# A nanobody on the helices of a Dictyostelium tetratricopeptide repeat protein

The starting design is a 115-residue nanobody that sits against the helices of a Dictyostelium tetratricopeptide repeat protein, mainly through CDR2.

Target: MSTTNNTPTPTPTSTPQYNKPSILSPVRLLEKLSKIDEGSRENTPIPSTATLLMITGMQSIGKNQKVAGEKLTKALEAAEKNKNQEELAAALLGLGYFYITTTDYDKSIQLYNASLAIWKQIHGNDFIHLADLILDIAKIYQCQNNEVEFKKTIESYQTLFKNNNKTPPTTCG

Starting nanobody: EVQLVESGGGLVQTGDSLRLSCAASGSDFMDYSVAWFRQAPGKQRELVARVFSAGFEEYADFAKVRFTISRDTAKQTVYLQMSSLRPEDTAVYYCAVLDDGDWYWGQGTQVTVSS

Predicted complex (target, then binder):
Amino acid sequence: MSTTNNTPTPTPTSTPQYNKPSILSPVRLLEKLSKIDEGSRENTPIPSTATLLMITGMQSIGKNQKVAGEKLTKALEAAEKNKNQEELAAALLGLGYFYITTTDYDKSIQLYNASLAIWKQIHGNDFIHLADLILDIAKIYQCQNNEVEFKKTIESYQTLFKNNNKTPPTTCG
Amino acid sequence: EVQLVESGGGLVQTGDSLRLSCAASGSDFMDYSVAWFRQAPGKQRELVARVFSAGFEEYADFAKVRFTISRDTAKQTVYLQMSSLRPEDTAVYYCAVLDDGDWYWGQGTQVTVSS
Repeated sequence: MSTTNNTPTPTPTSTPQYNKPSILSPVRLLEKLSKIDEGSRENTPIPSTATLLMITGMQSIGKNQKVAGEKLTKALEAAEKNKNQEELAAALLGLGYFYITTTDYDKSIQLYNASLAIWKQIHGNDFIHLADLILDIAKIYQCQNNEVEFKKTIESYQTLFKNNNKTPPTTCG
Repeated sequence: EVQLVESGGGLVQTGDSLRLSCAASGSDFMDYSVAWFRQAPGKQRELVARVFSAGFEEYADFAKVRFTISRDTAKQTVYLQMSSLRPEDTAVYYCAVLDDGDWYWGQGTQVTVSS
């Protein structure tokens, strides 16, 4: 039997475990990026239309993807109407996350990069709390098998910590 | 108010390429969602492509492969690059901006694709 090791191992890594990348939800990213202080923990401020559409659109992910996509697109439209840069950056993350869940990484990366550009305008290029968003962008490039942009993004991540006189964490969740 | 002027339409052959331009005057064109719509004879106006103020682009299914929307922020101009044109692409093409939930339209430019 010339192949007694009948490909014991490898046969198989072709299992299509379609797990979405380990991307933070937009709500978690926004906790550090947004300056909106909720003030009360059991009482929340009345959210803008854009924020409400983003939240309810995200709640529809996995339940009704058509509704999720529609609401998250409308959230982006509402943020444009309001001319509010934080709302615009947040709505971009919400819609970008939706496209991650549908494995449309080309669209998700456009939306995440657009959001990052706005957060840099708001906070400056060296704002340490950009780190989680930059790392999520790197994970999306990895899902695209885009090694060039992945490498550039990891270098940005490292430079951010260097410019803050800090060392990157050894793990990301 | 934004005023929109489309140009670049014309008569072309099947398989040709054509670039439409939309210029704006009077305000910050790049602060709007800008779209191209088309209307063929006897049909409803339909979205072709859209770019949001943040630069995210959406395409109708028929346009995803053959058409590209783009912006030149310095010139305040939005383009529609159309390739591999087919007779069914024959329509009046409209530039539009989304302001306060409503689309505001240009005059349109005719594109005719002969077989």

Numbering is sequential along each chain, with no antibody scheme. All structures and outcomes here are computed, and none has been checked by experiment.

On the polar side, nanobody S33 and S53 hydrogen-bond to target E80, R50 and L98 meet target E77, and D100 pairs with target K81. On the hydrophobic side, nanobody F52 rests on target L76 and E80, A54 on L88 and L92, and F56 on L95, K107, Q110 and L111. Mutations always refer to the nanobody, and each mutant is compared with the reference, the best design so far.

## The acidic patch and the CDR2 aromatics

The predicted outcome for S33→N, R50→Q and L98→T together is a large loss. No reliable pose emerges. The original residues hold target E77 and E80, so losing the R50 salt bridge is a plausible cause, though the mutations cannot be separated.

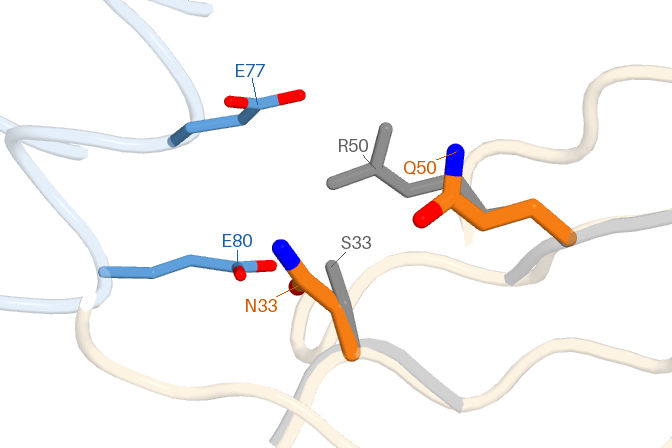
S33→N and R50→Q on the earlier pose near target E77 and E80, with old side chains gray, new ones orange and target residues blue. Here and below, any dashes link polar atoms that lie close in one sampled model; the text goes by what most predictions agree on, which may be fewer bonds.

In the F52→W mutant, the modelled interaction is strengthened. Phenylalanine lies on target L76 and E80, whereas tryptophan spans T73, L76 and E77, and the broader ring probably covers the helix better. Nanobody S33 adds a backbone hydrogen bond to E80, while R50 loses its packing against E77. This mutant becomes the reference.

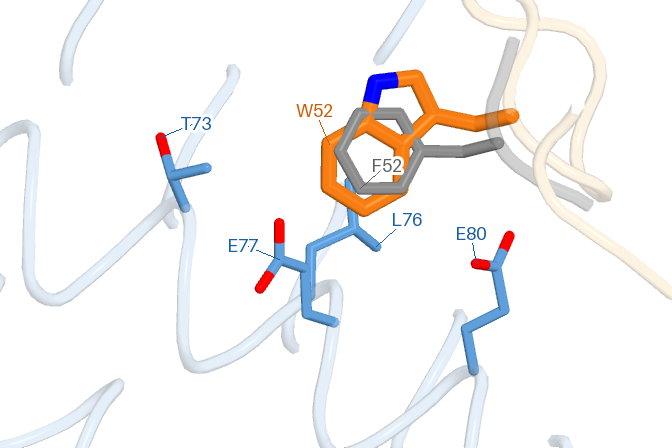
F52→W beside target T73, L76, E77 and E80.

With F56→Y, the complex is predicted to be more tightly bound, and the mutation is kept. The ring stays on target Q110 and L111 but leaves K107. A hydroxyl may suit this partly polar surface, but the contacts do not explain the gain.

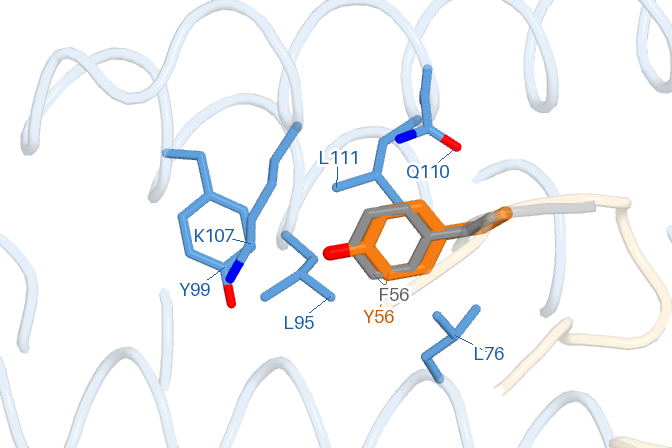
F56→Y among target L95, K107, Q110 and L111.

## The CDR3 charge and the leucine surface

For D100→N, predicted binding is flat. The salt bridge to target K81 gives way to a glancing contact, which suggests that this charge pair contributes little. The reference keeps aspartate.

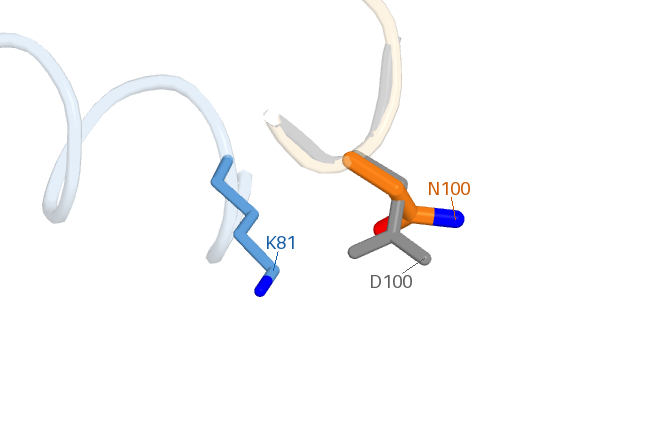
D100→N next to target K81.

The computed result for S33→F, Y56→D and E57→R is a large loss, with no dependable pose. Phenylalanine cannot supply the serine's side-chain hydrogen bond to target E80, and aspartate replaces the ring on Q110 and L111 with a charge. Nanobody E57 bonds to Q110 through its backbone, so its replacement is a less obvious suspect.

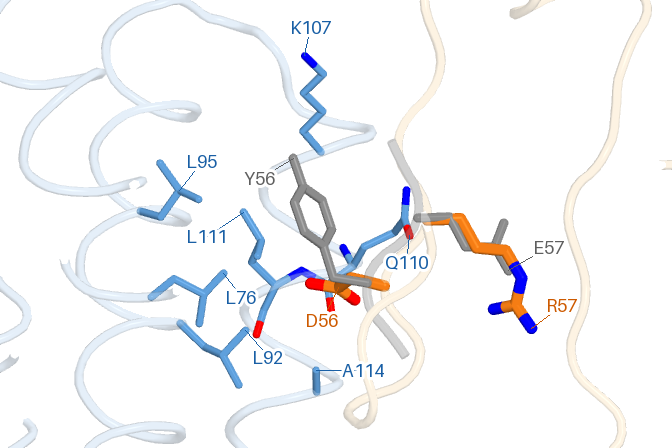
Y56→D and E57→R on the earlier pose, near target K107, Q110 and L111.

In the A54→V mutant, the predicted interaction is preserved. Valine touches target L88 and L92 just as alanine does, so there seems to be room for it but little to gain. Alanine stays.

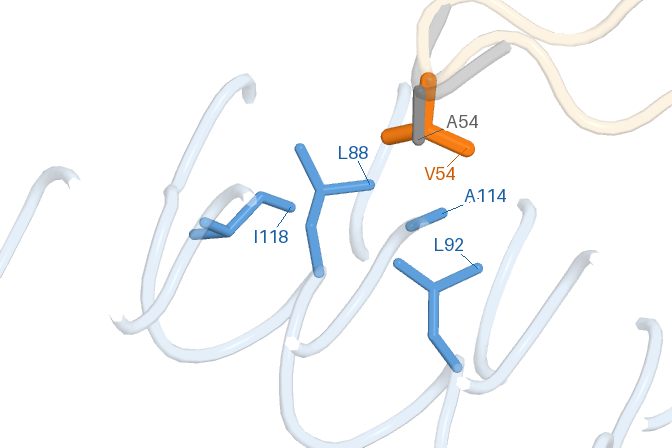
A54→V facing target L88, L92, A114 and I118.

With Y32→Q, G55→R and Y56→T, the complex looks far more loosely bound in prediction and has no settled pose. Nanobody Y32 only grazes target E80 and K83, and G55 grazes Q110. Losing the Y56 ring on Q110 and L111 could be responsible, as could putting arginine where glycine allows a tight turn.

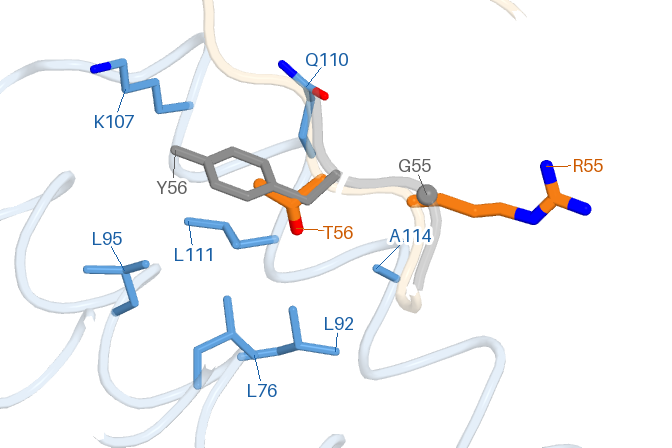
Y56→T and G55→R on the earlier pose, near target L95, Q110 and L111.

## Along CDR2 and into CDR1

For W52→Y, predicted binding is down. Tyrosine keeps target L76 but gives up T73 and E77, although nanobody R50 regains its packing on E77. Both smaller aromatics now trail tryptophan, which points to ring area as the useful property.

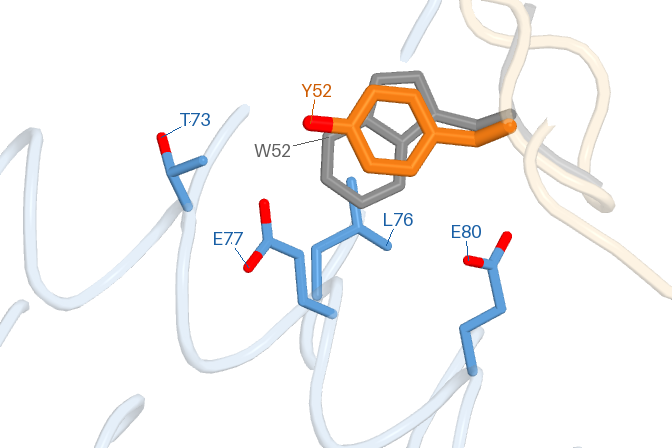
W52→Y against target T73, L76, E77 and E80.

The modelled outcome for E57→I is a wash, and the reference is unchanged. The hydrogen bond to target Q110 survives, as expected of one made by the backbone.

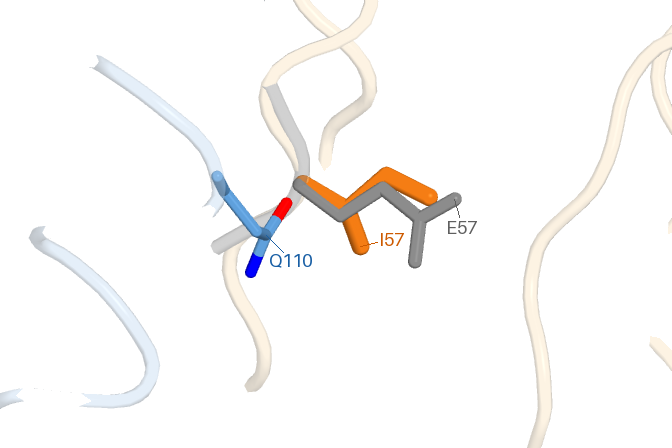
E57→I beside target Q110.

In the mutant combining Y32→P, W52→R and Y56→F, the predicted interaction is greatly weakened, and no pose is convincing. Arginine might seem suited to the nearby glutamates, but it removes the broad ring covering target T73, L76 and E77. Proline may also distort CDR1, and position 56 reverts to the less favored ring, so the blame cannot be assigned.

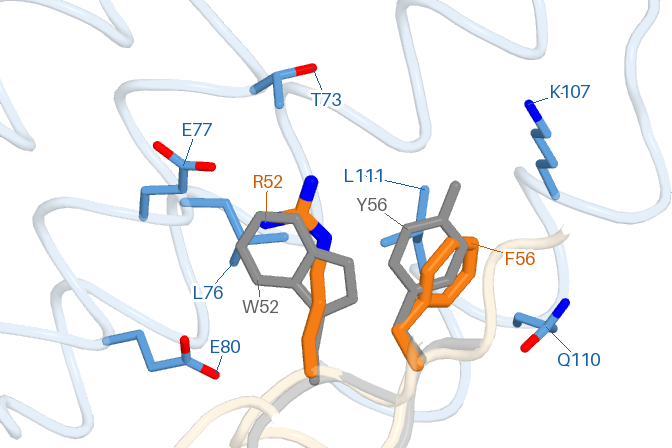
Y56→F and W52→R on the earlier pose, near target L76, E77, Q110 and L111.

With S53→R alone, the complex is predicted to be far more loosely bound and cannot be placed reliably. Serine nestles against target E80, bonding through both backbone and hydroxyl. Arginine offers a complementary charge but is probably too long for that arrangement.

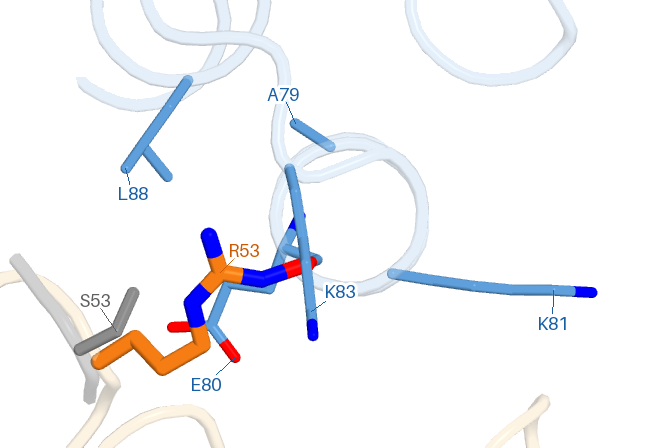
S53→R near target E80, K81, K83 and L88.

For F29→I with E57→I, predicted binding is up, and both enter the reference. Position 57 retains its backbone bond to target Q110, and neither residue at 29 touches the target consistently. Since E57→I alone is neutral, F29→I probably matters, perhaps by reshaping CDR1, but the contacts show no mechanism.

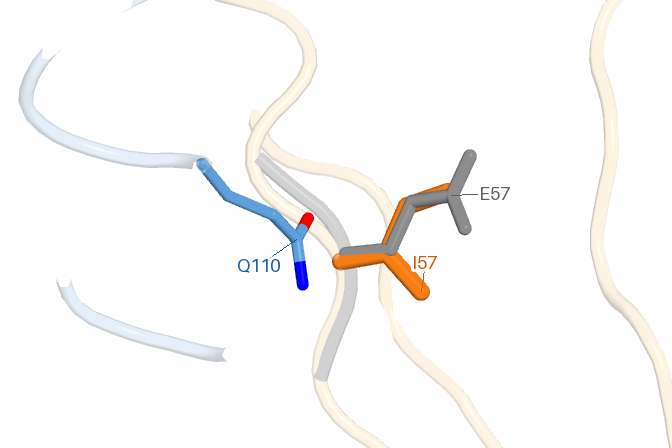
E57→I alongside target Q110.

## Around the glutamates and Q110

The predicted outcome for D31→L, L98→R and D100→N is a gain, and all three are carried forward. Nanobody L98 only brushes target E80, whereas R98 forms a salt bridge with E77. Position 31 still skims target E80 and K83, position 100 gives up its K81 salt bridge, and W52 trades target T73 for E80. The new bridge and a less negative binder should suit this acidic patch, although no single mutation can take the credit.

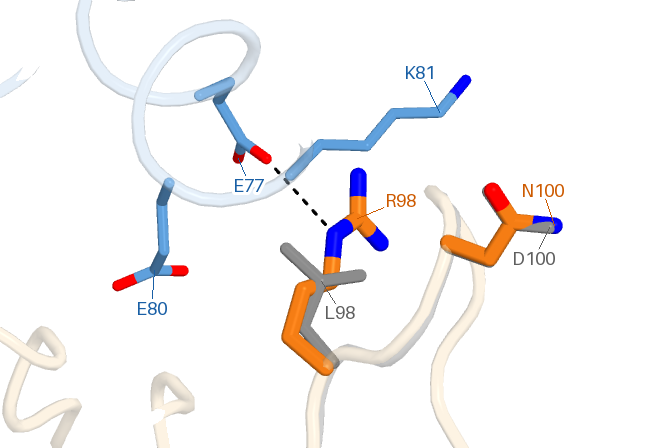
L98→R and D100→N facing target E77, E80 and K81.

In the S53→H mutant, the modelled interaction is greatly weakened. Histidine keeps the backbone bond and packing with target E80 but lacks the side-chain hydrogen bond, and nanobody W52 loses its contact with E80. As with arginine, a bulky residue appears unable to stand in for the small hydroxyl.

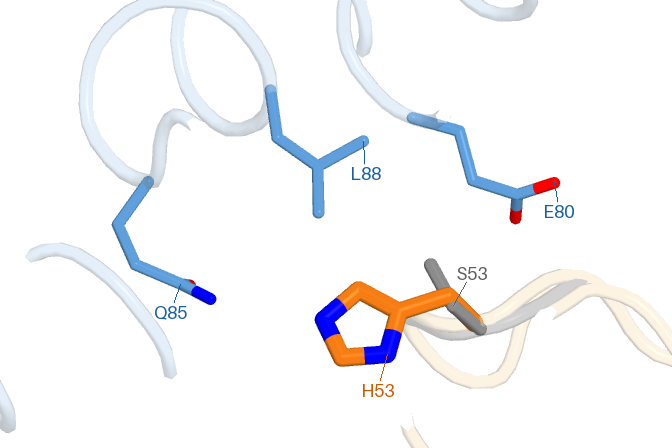
S53→H near target E80, Q85 and L88.

With I57→L, the predicted complex seems just as tightly bound. The backbone bond to target Q110 persists, and nanobody W52 regains target T73 without evident benefit. Isoleucine stays.

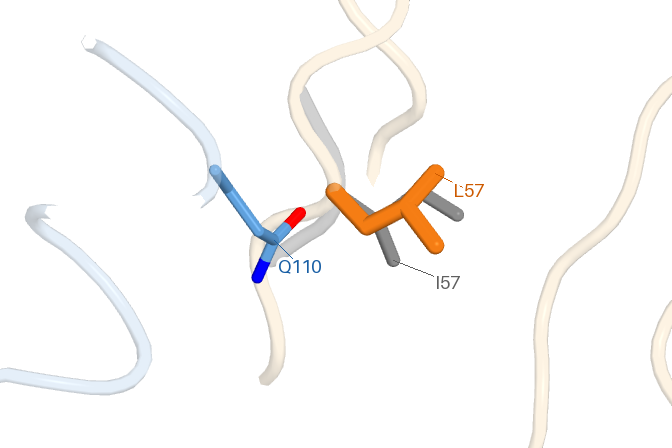
I57→L next to target Q110.

For S53→R, I57→R and N100→D, predicted binding is sharply down. R53 reaches target Q85 but loses the side-chain bond to E80, while nanobody Y32 leaves target K83 and S33 loses its backbone bond to E80. R57 still bonds to target Q110, and D100 only grazes K81. S53→R is the likeliest cause, given its effect alone.

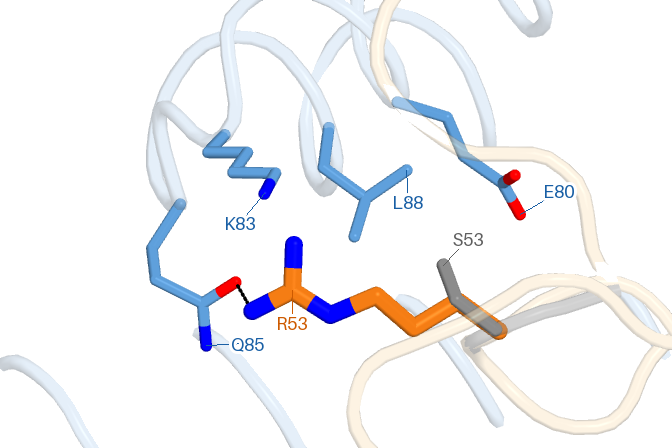
S53→R among target E80, K83, Q85 and L88.

The computed outcome for S33→G, Y56→F and N100→Q is a loss. Glycine gives up the serine's hydrogen bonds to target E80. Phenylalanine covers target K107, Q110 and L111 as tyrosine does here, position 100 stays at the fringe of K81, and W52 picks up T73. Both the missing bonds and the return to phenylalanine could contribute.

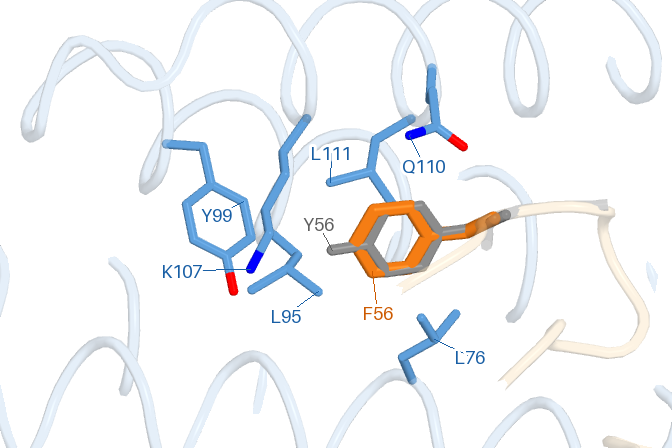
Y56→F among target L95, K107, Q110 and L111.

## The interface as a whole

The best design carries F29→I, D31→L, F52→W, F56→Y, E57→I, L98→R and D100→N. It is predicted to bind far better than the start, with a confidently modelled interface.

Final nanobody: EVQLVESGGGLVQTGDSLRLSCAASGSDIMLYSVAWFRQAPGKQRELVARVWSAGYIEYADFAKVRFTISRDTAKQTVYLQMSSLRPEDTAVYYCAVRDNGDWYWGQGTQVTVSS

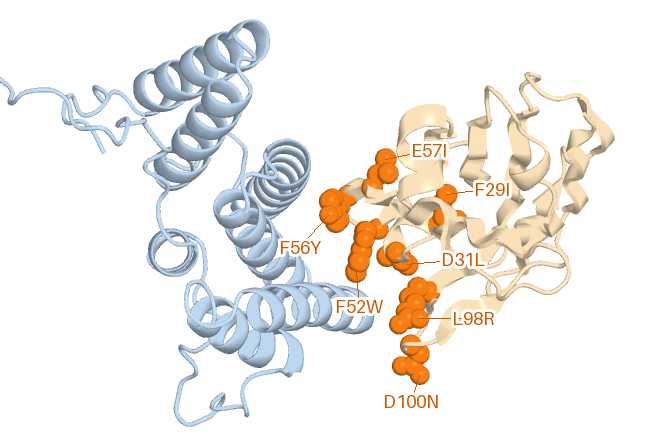
The final complex, with the target pale blue, the nanobody pale orange and side chains that differ from the start as orange spheres.

The predictions favor a binder built around target E77 and E80. That means serine at nanobody position 53 and probably at 33, with arginines at 50 and 98 supplying salt bridges, although the evidence for 33, 50 and 98 comes from combined mutations. They also favor tryptophan at 52 across target L76, E77 and E80, and tyrosine at 56 against K107, Q110 and L111.

Nanobody position 54 accepts alanine or valine, 57 works through its backbone, and 100 needs no negative charge. Isoleucine at 29 appears to help indirectly. The predictions argue against bulk at 53, even with a complementary charge, against a smaller ring at 52 and, less directly, against giving up the aromatic at 56.